# Side-chain changes in a nanobody against a Mesorhizobium DUF559 protein

The target was a DUF559 domain-containing protein from Mesorhizobium, possibly just one domain of it. The site combined a helical surface with strands and loops rich in aromatic and acidic side chains.

Target sequence: MDEAALWDLINAGRERMNIAQRRLWDVFGIDPELWTHRSPAGDDRRVWVVALIGRSVISYNEFEYGFDRSHFVRYGEIAELGWGHDDLEVAVQHVLNEVERGDRTAPIVSEPRTGAHPVRRR

Starting nanobody: QVQLVESGGGSVQPGESLRLSCQASGRLSDFATMAWYRQAPGKQRELVARINLPGGTKYGDSAWGRFTISRDNTRNTVYLQMTSLNVEDTAVYYCNGKLIPERPTDPSEDYWGRGTQVTVSS

Computed backbone of the complex, before any changes:
Amino acid sequence: MDEAALWDLINAGRERMNIAQRRLWDVFGIDPELWTHRSPAGDDRRVWVVALIGRSVISYNEFEYGFDRSHFVRYGEIAELGWGHDDLEVAVQHVLNEVERGDRTAPIVSEPRTGAHPVRRR
Amino acid sequence: QVQLVESGGGSVQPGESLRLSCQASGRLSDFATMAWYRQAPGKQRELVARINLPGGTKYGDSAWGRFTISRDNTRNTVYLQMTSLNVEDTAVYYCNGKLIPERPTDPSEDYWGRGTQVTVSS
Repeated sequence: MDEAALWDLINAGRERMNIAQRRLWDVFGIDPELWTHRSPAGDDRRVWVVALIGRSVISYNEFEYGFDRSHFVRYGEIAELGWGHDDLEVAVQHVLNEVERGDRTAPIVSEPRTGAHPVRRR
Repeated sequence: QVQLVESGGGSVQPGESLRLSCQASGRLSDFATMAWYRQAPGKQRELVARINLPGGTKYGDSAWGRFTISRDNTRNTVYLQMTSLNVEDTAVYYCNGKLIPERPTDPSEDYWGRGTQVTVSS
């Protein structure tokens, strides 16, 4: 998807945010950037990134039509790609929950807890 | 109107297997993702497994290595094969479908089945 289409998603998501979500978004949101994700199979993918929070980003998954947190070690390269299933304001709410509680394990309402180990084809 | 109907639940002993089915009233290709969630008494609903249109899968911690999501587009049915069941797997299992948005900026439209009970007891 192109950057203009992504900006439409970002603007629509921001309009759905409540006050606390929007304040947080305005701190961590960045102009969209294309990062790389290298799978263990060696395939490289380009992934849109829209926010930078510590050692994580909010990234967009065009196959699931949603956002999620992804982890990185080196700027511009995603190490652990997230699920990518949430509307933007929901992804921001997950970040807000972590900030307010200081709790890494509390899942929010409609999304499951992100796993300790991704299940491979084994 | 989209309808999701689960079947295949029941009572089993620890170590046994069950296969759940979710029949969609429309085409599975209308959904960006299909998923199984579960809710045990006194717990929040959690992701068990998710499958997207290209066939990518993700599993929650509770399903690790024991459950397999699959789909049959010709039957408009999504399956959850559960093996090595234990008492902690006792829950109502829900089918979920996230529609491909007609407009990319529209918020998610998720559909839920009524659930099917799985009980594992010795």

Structures and binding outcomes were all computed, with a structure prediction model judging each variant's interface, and nothing was measured. Each design made one change to the reference, meaning the best nanobody so far. Numbering runs sequentially along each chain, without an antibody scheme.

## Alanine 32 to leucine

In the starting nanobody, Ala32 of CDR1 rested against the target's Tyr65. Predicted binding was weaker with leucine. The model could not place this design reliably, but the larger side chain may have lacked room.

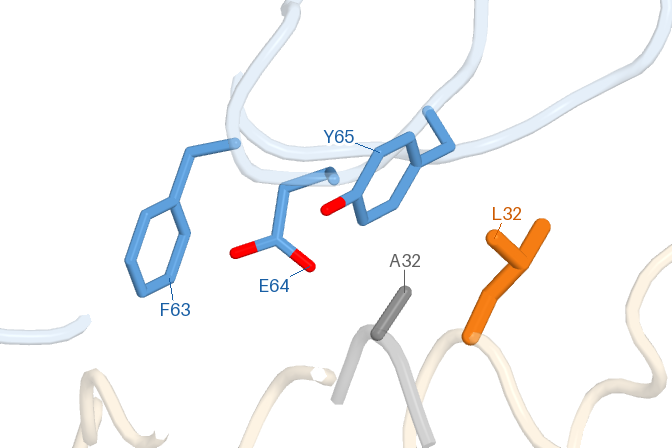
Alanine 32 to leucine near target Phe63, Glu64 and Tyr65, with the old side chain gray, the new one orange and target residues blue. In every panel, a dashed line is a polar contact in that particular model; the text follows the consensus of the predictions, so the two can differ.

## Isoleucine 100 to tryptophan

Ile100 in CDR3 also leaned on the target's Tyr65. Tryptophan was expected to reduce affinity sharply, and no dependable binding mode emerged. Its broad, rigid rings probably could not reproduce isoleucine's fit.

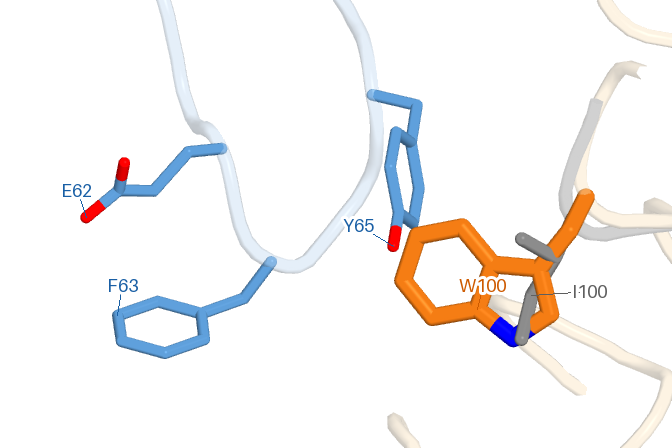
Isoleucine 100 to tryptophan, overlaid on the earlier pose, with target Glu62, Phe63 and Tyr65.

## Lysine 98 to glutamine

Lys98 in CDR3 hydrogen-bonded to the target backbone at Glu64, Tyr65 and His85, and lay against His85. With glutamine, predicted binding was much weaker and the docking uncertain. A shorter, neutral amide was presumably a poor substitute for a charged amine reaching backbone oxygens.

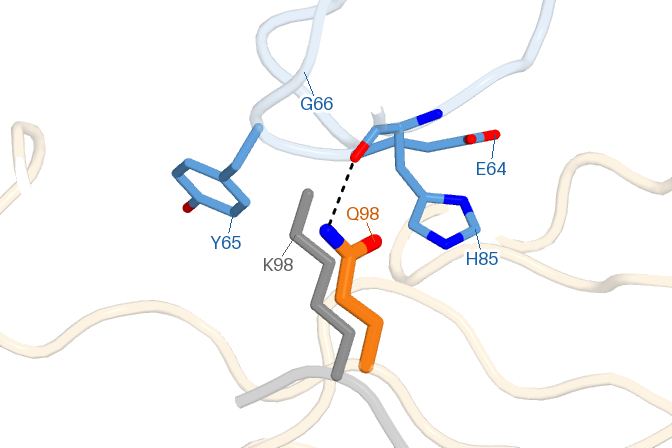
Lysine 98 to glutamine, with target Glu64, Tyr65, Gly66 and His85.

## Tyrosine 59 to tryptophan

Tyr59 in CDR2 had no consistent contact with the target. The change left predicted binding about the same. Tryptophan found no steady partner either, although the nanobody shifted and its Arg50 formed a salt bridge with target Glu64. The starting sequence remained the reference.

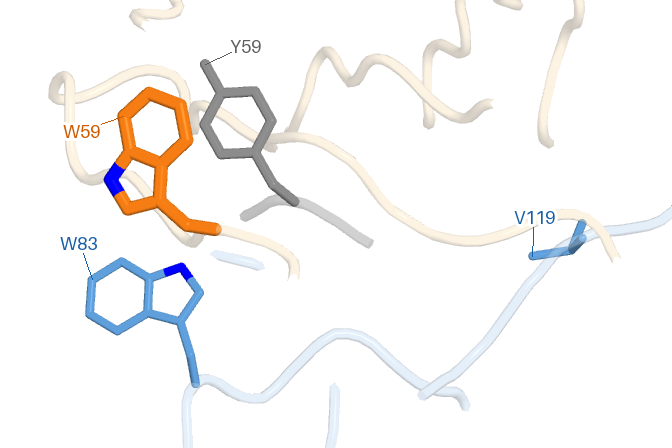
Tyrosine 59 to tryptophan, with target Trp83 and Val119.

## Isoleucine 100 to leucine

This design swapped the CDR3 isoleucine touching target Tyr65 for its isomer. Predicted binding was far weaker, with no trustworthy placement. Leucine is similarly hydrophobic but branches one carbon farther out, so shape seemed to matter, whether for packing or for holding the loop.

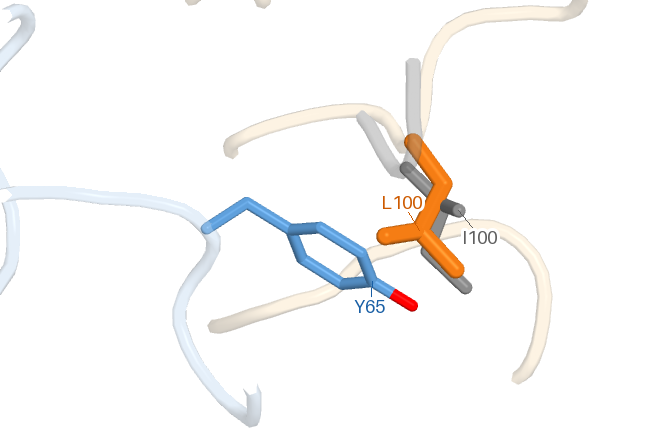
Isoleucine 100 to leucine, overlaid on the earlier pose, with target Tyr65.

## Proline 107 to isoleucine

Pro107 in CDR3 sat against the target's Arg16. Isoleucine was expected to leave affinity essentially unchanged. It kept that contact in a shifted pose, suggesting that either nonpolar side chain could serve. Proline was retained.

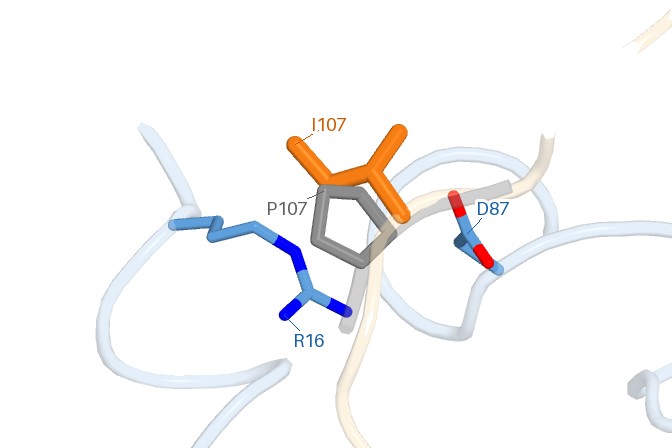
Proline 107 to isoleucine, with target Arg16 and Asp87.

## Asparagine 52 to arginine

Asn52 in CDR2 touched and hydrogen-bonded to target Glu64. Arginine was expected to reduce affinity greatly, and the model settled on no convincing complex. Although its charge complements glutamate, arginine may have been too long for a partner already within asparagine's reach.

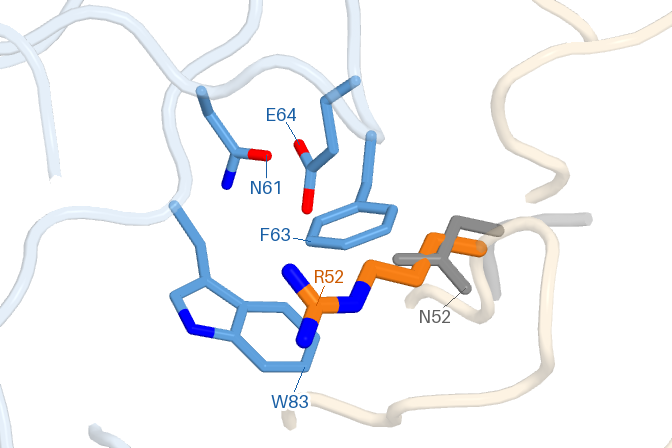
Asparagine 52 to arginine, with target Asn61, Phe63, Glu64 and Trp83.

## Isoleucine 100 to serine

Here a small polar residue replaced the isoleucine beside target Tyr65. Predicted binding became much weaker, and the arrangement was unresolved. With larger, equal-sized and smaller replacements all faring badly, the position appeared to need isoleucine's particular nonpolar shape.

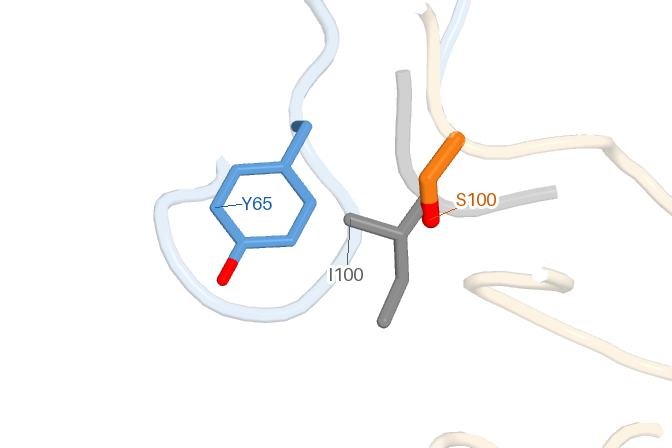
Isoleucine 100 to serine, with target Tyr65.

## Lysine 98 to tyrosine

This change put an aromatic ring in place of the lysine bonded to the target backbone at Glu64, Tyr65 and His85. A large reduction in affinity was expected, and the docking was unreliable. Tyrosine, like glutamine, can donate hydrogen bonds, so lysine's charge and flexible reach were probably what counted.

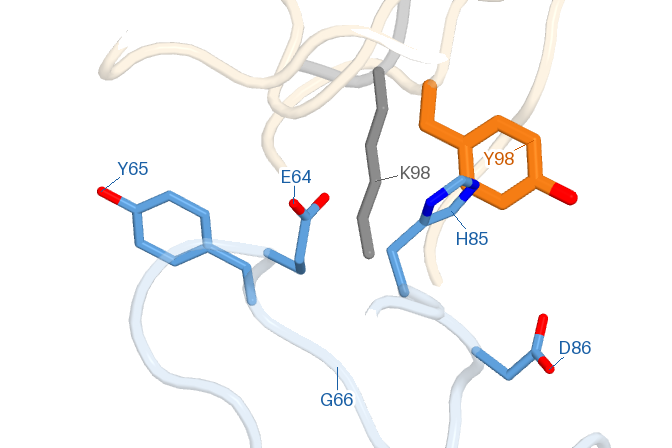
Lysine 98 to tyrosine, with target Glu64, Tyr65, Gly66, His85 and Asp86.

## Arginine 50 to tryptophan

Arg50 in CDR2 lay against the target's His85. Tryptophan made predicted binding far weaker and left the nanobody's position in doubt. Losing a positive charge near an acidic surface could have been responsible, as could the bulky rings.

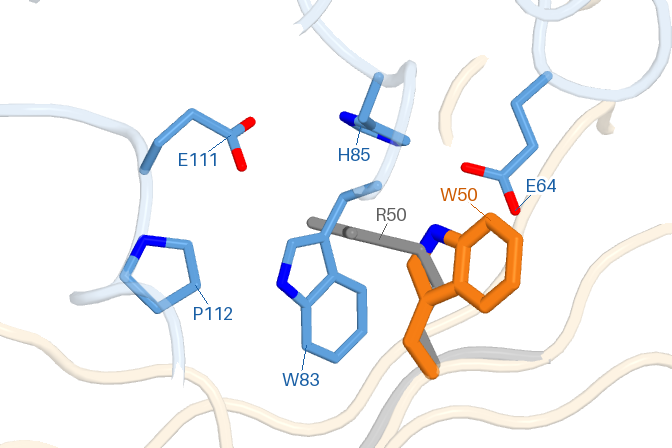
Arginine 50 to tryptophan, overlaid on the earlier pose, with target Glu64, Trp83, His85, Glu111 and Pro112.

## Proline 104 to leucine

Pro104 in CDR3 only grazed the target's Leu9. Leucine was expected to enhance affinity. It packed against both Leu9 and Tyr65 of the target, so its longer side chain likely covered hydrophobic surface that proline could not reach. This design became the reference.

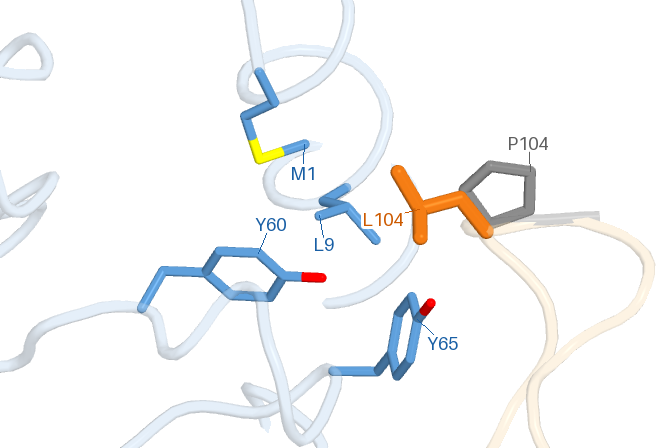
Proline 104 to leucine, with target Met1, Leu9, Tyr60 and Tyr65.

## Aspartate 110 to histidine

In the Leu104 reference, Asp110 of CDR3 made only glancing contact with target His85. Predicted binding was stronger with histidine. That contact stayed marginal, but the pose moved and the nanobody's Ala32 reached target Glu64. Histidine's own contacts did not explain the gain, though removing a negative charge near an acidic site may have helped. His110 was carried forward with Leu104.

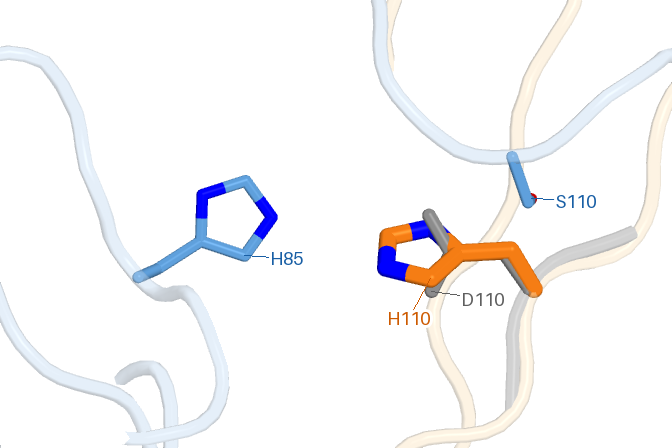
Aspartate 110 to histidine, with the old nanobody overlaid on the new pose, near target His85 and Ser110.

## Serine 108 to lysine

Ser108 in CDR3 hydrogen-bonded to target Asp87 through both its side chain and its backbone. Lysine was expected to reduce affinity substantially. It kept the backbone bond, formed a salt bridge with Asp87, packed on Asp87 and Tyr65, and bonded to the backbone of Tyr65.

However, the nanobody shifted, and its Lys98 lost hydrogen bonds to the target backbone at Glu64 and Tyr65, as did its Lys58 at Gly82. The new lysine may have competed with Lys98, costing more than the salt bridge supplied.

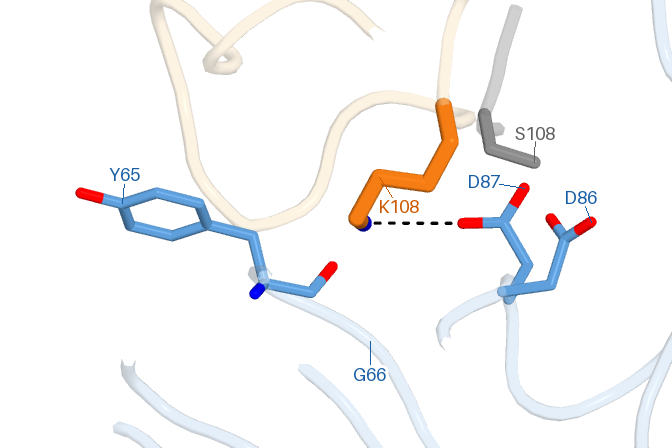
Serine 108 to lysine, with target Tyr65, Gly66, Asp86 and Asp87.

## Phenylalanine 31 to lysine

Phe31 in CDR1 did not steadily touch the target. With lysine, predicted binding was much weaker. Lysine made no lasting contact either, but the pose changed: the nanobody's Ala32 left target Glu64 and Tyr65, and its Thr33 left Glu64. Meanwhile, its Thr57, Lys58 and Trp64 met target Gly115, Pro112 and Arg113, respectively. Phenylalanine may have been supporting CDR1's shape.

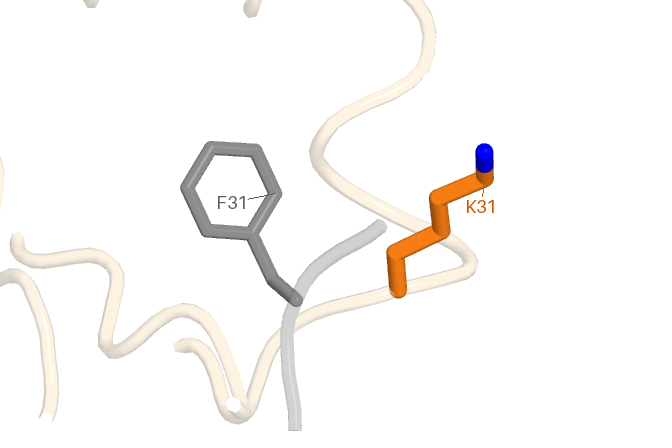
Phenylalanine 31 to lysine, with the old nanobody overlaid on the new pose and no target residue close enough to draw.

## Threonine 33 to tyrosine

Thr33 in CDR1 rested on target Glu64 in the reference. Tyrosine was expected to enhance affinity. It kept that contact and extended to target Asp86, packing against it and forming a hydrogen bond.

As the pose adjusted, the nanobody's Lys98 gained a salt bridge to Asp86 and its His110 a hydrogen bond, while its Arg50 let go of target Trp83 and His85. The polar network around Asp86 probably outweighed those losses. Tyr33 joined Leu104 and His110 in the reference.

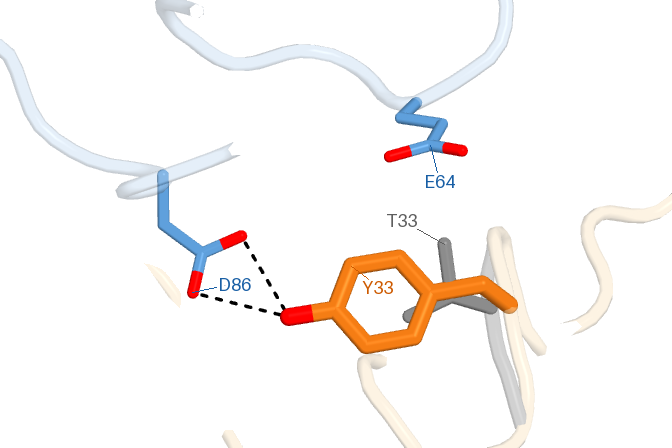
Threonine 33 to tyrosine, with the old nanobody overlaid on the new pose, near target Glu64 and Asp86.

## Threonine 57 to histidine

Thr57 in CDR2 had no stable target partner. Predicted binding was about equal with histidine. The ring merely brushed target Arg113, Thr114 and Gly115, apparently too lightly to matter, and threonine stayed.

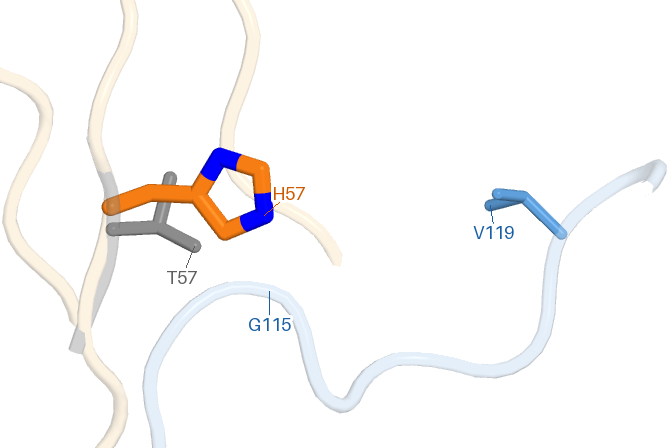
Threonine 57 to histidine, with target Gly115 and Val119.

## The final nanobody and the target's preferences

The best design combined proline 104 to leucine, aspartate 110 to histidine and threonine 33 to tyrosine. Its interface was modelled confidently, and its predicted binding was far stronger than at the start.

Final nanobody: QVQLVESGGGSVQPGESLRLSCQASGRLSDFAYMAWYRQAPGKQRELVARINLPGGTKYGDSAWGRFTISRDNTRNTVYLQMTSLNVEDTAVYYCNGKLIPERLTDPSEHYWGRGTQVTVSS

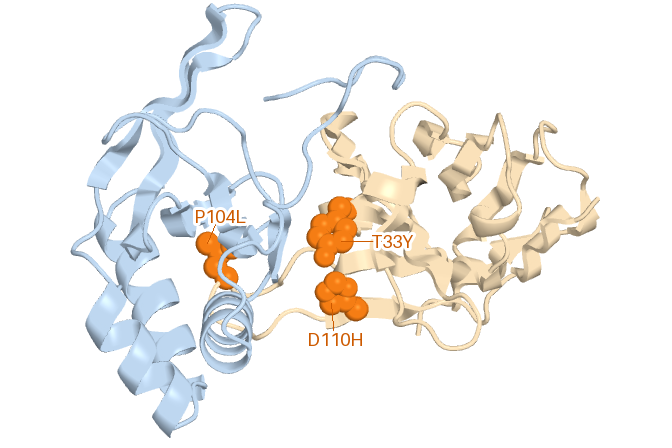
The final complex, with the target pale blue, the nanobody pale orange and changed side chains as orange spheres.

The predictions favored close nonpolar packing around target Tyr65, supplied by the nanobody's small Ala32, its branched Ile100, Pro101 and Leu104. Along the target's helical surface, nanobody Thr105 covered Asp8, Leu9 and Ala12, while position 107 accepted proline or isoleucine against Arg16.

The target's acidic residues favored well-placed donors and positive charges. Glu64 paired with the nanobody's Asn52 and Arg50, and Asp87 with its short Ser108. Target Asp86 engaged the nanobody's Tyr33, His110 and Lys98, with that lysine also gripping the target backbone.

The predictions argued against replacing the nanobody's Ile100 or Lys98, putting leucine at 32 or tryptophan at 50, or making Phe31 a lysine. They also disfavored long cationic side chains at 52 and 108: on this acidic site, charge appeared useful only where it fitted the existing hydrogen bonds.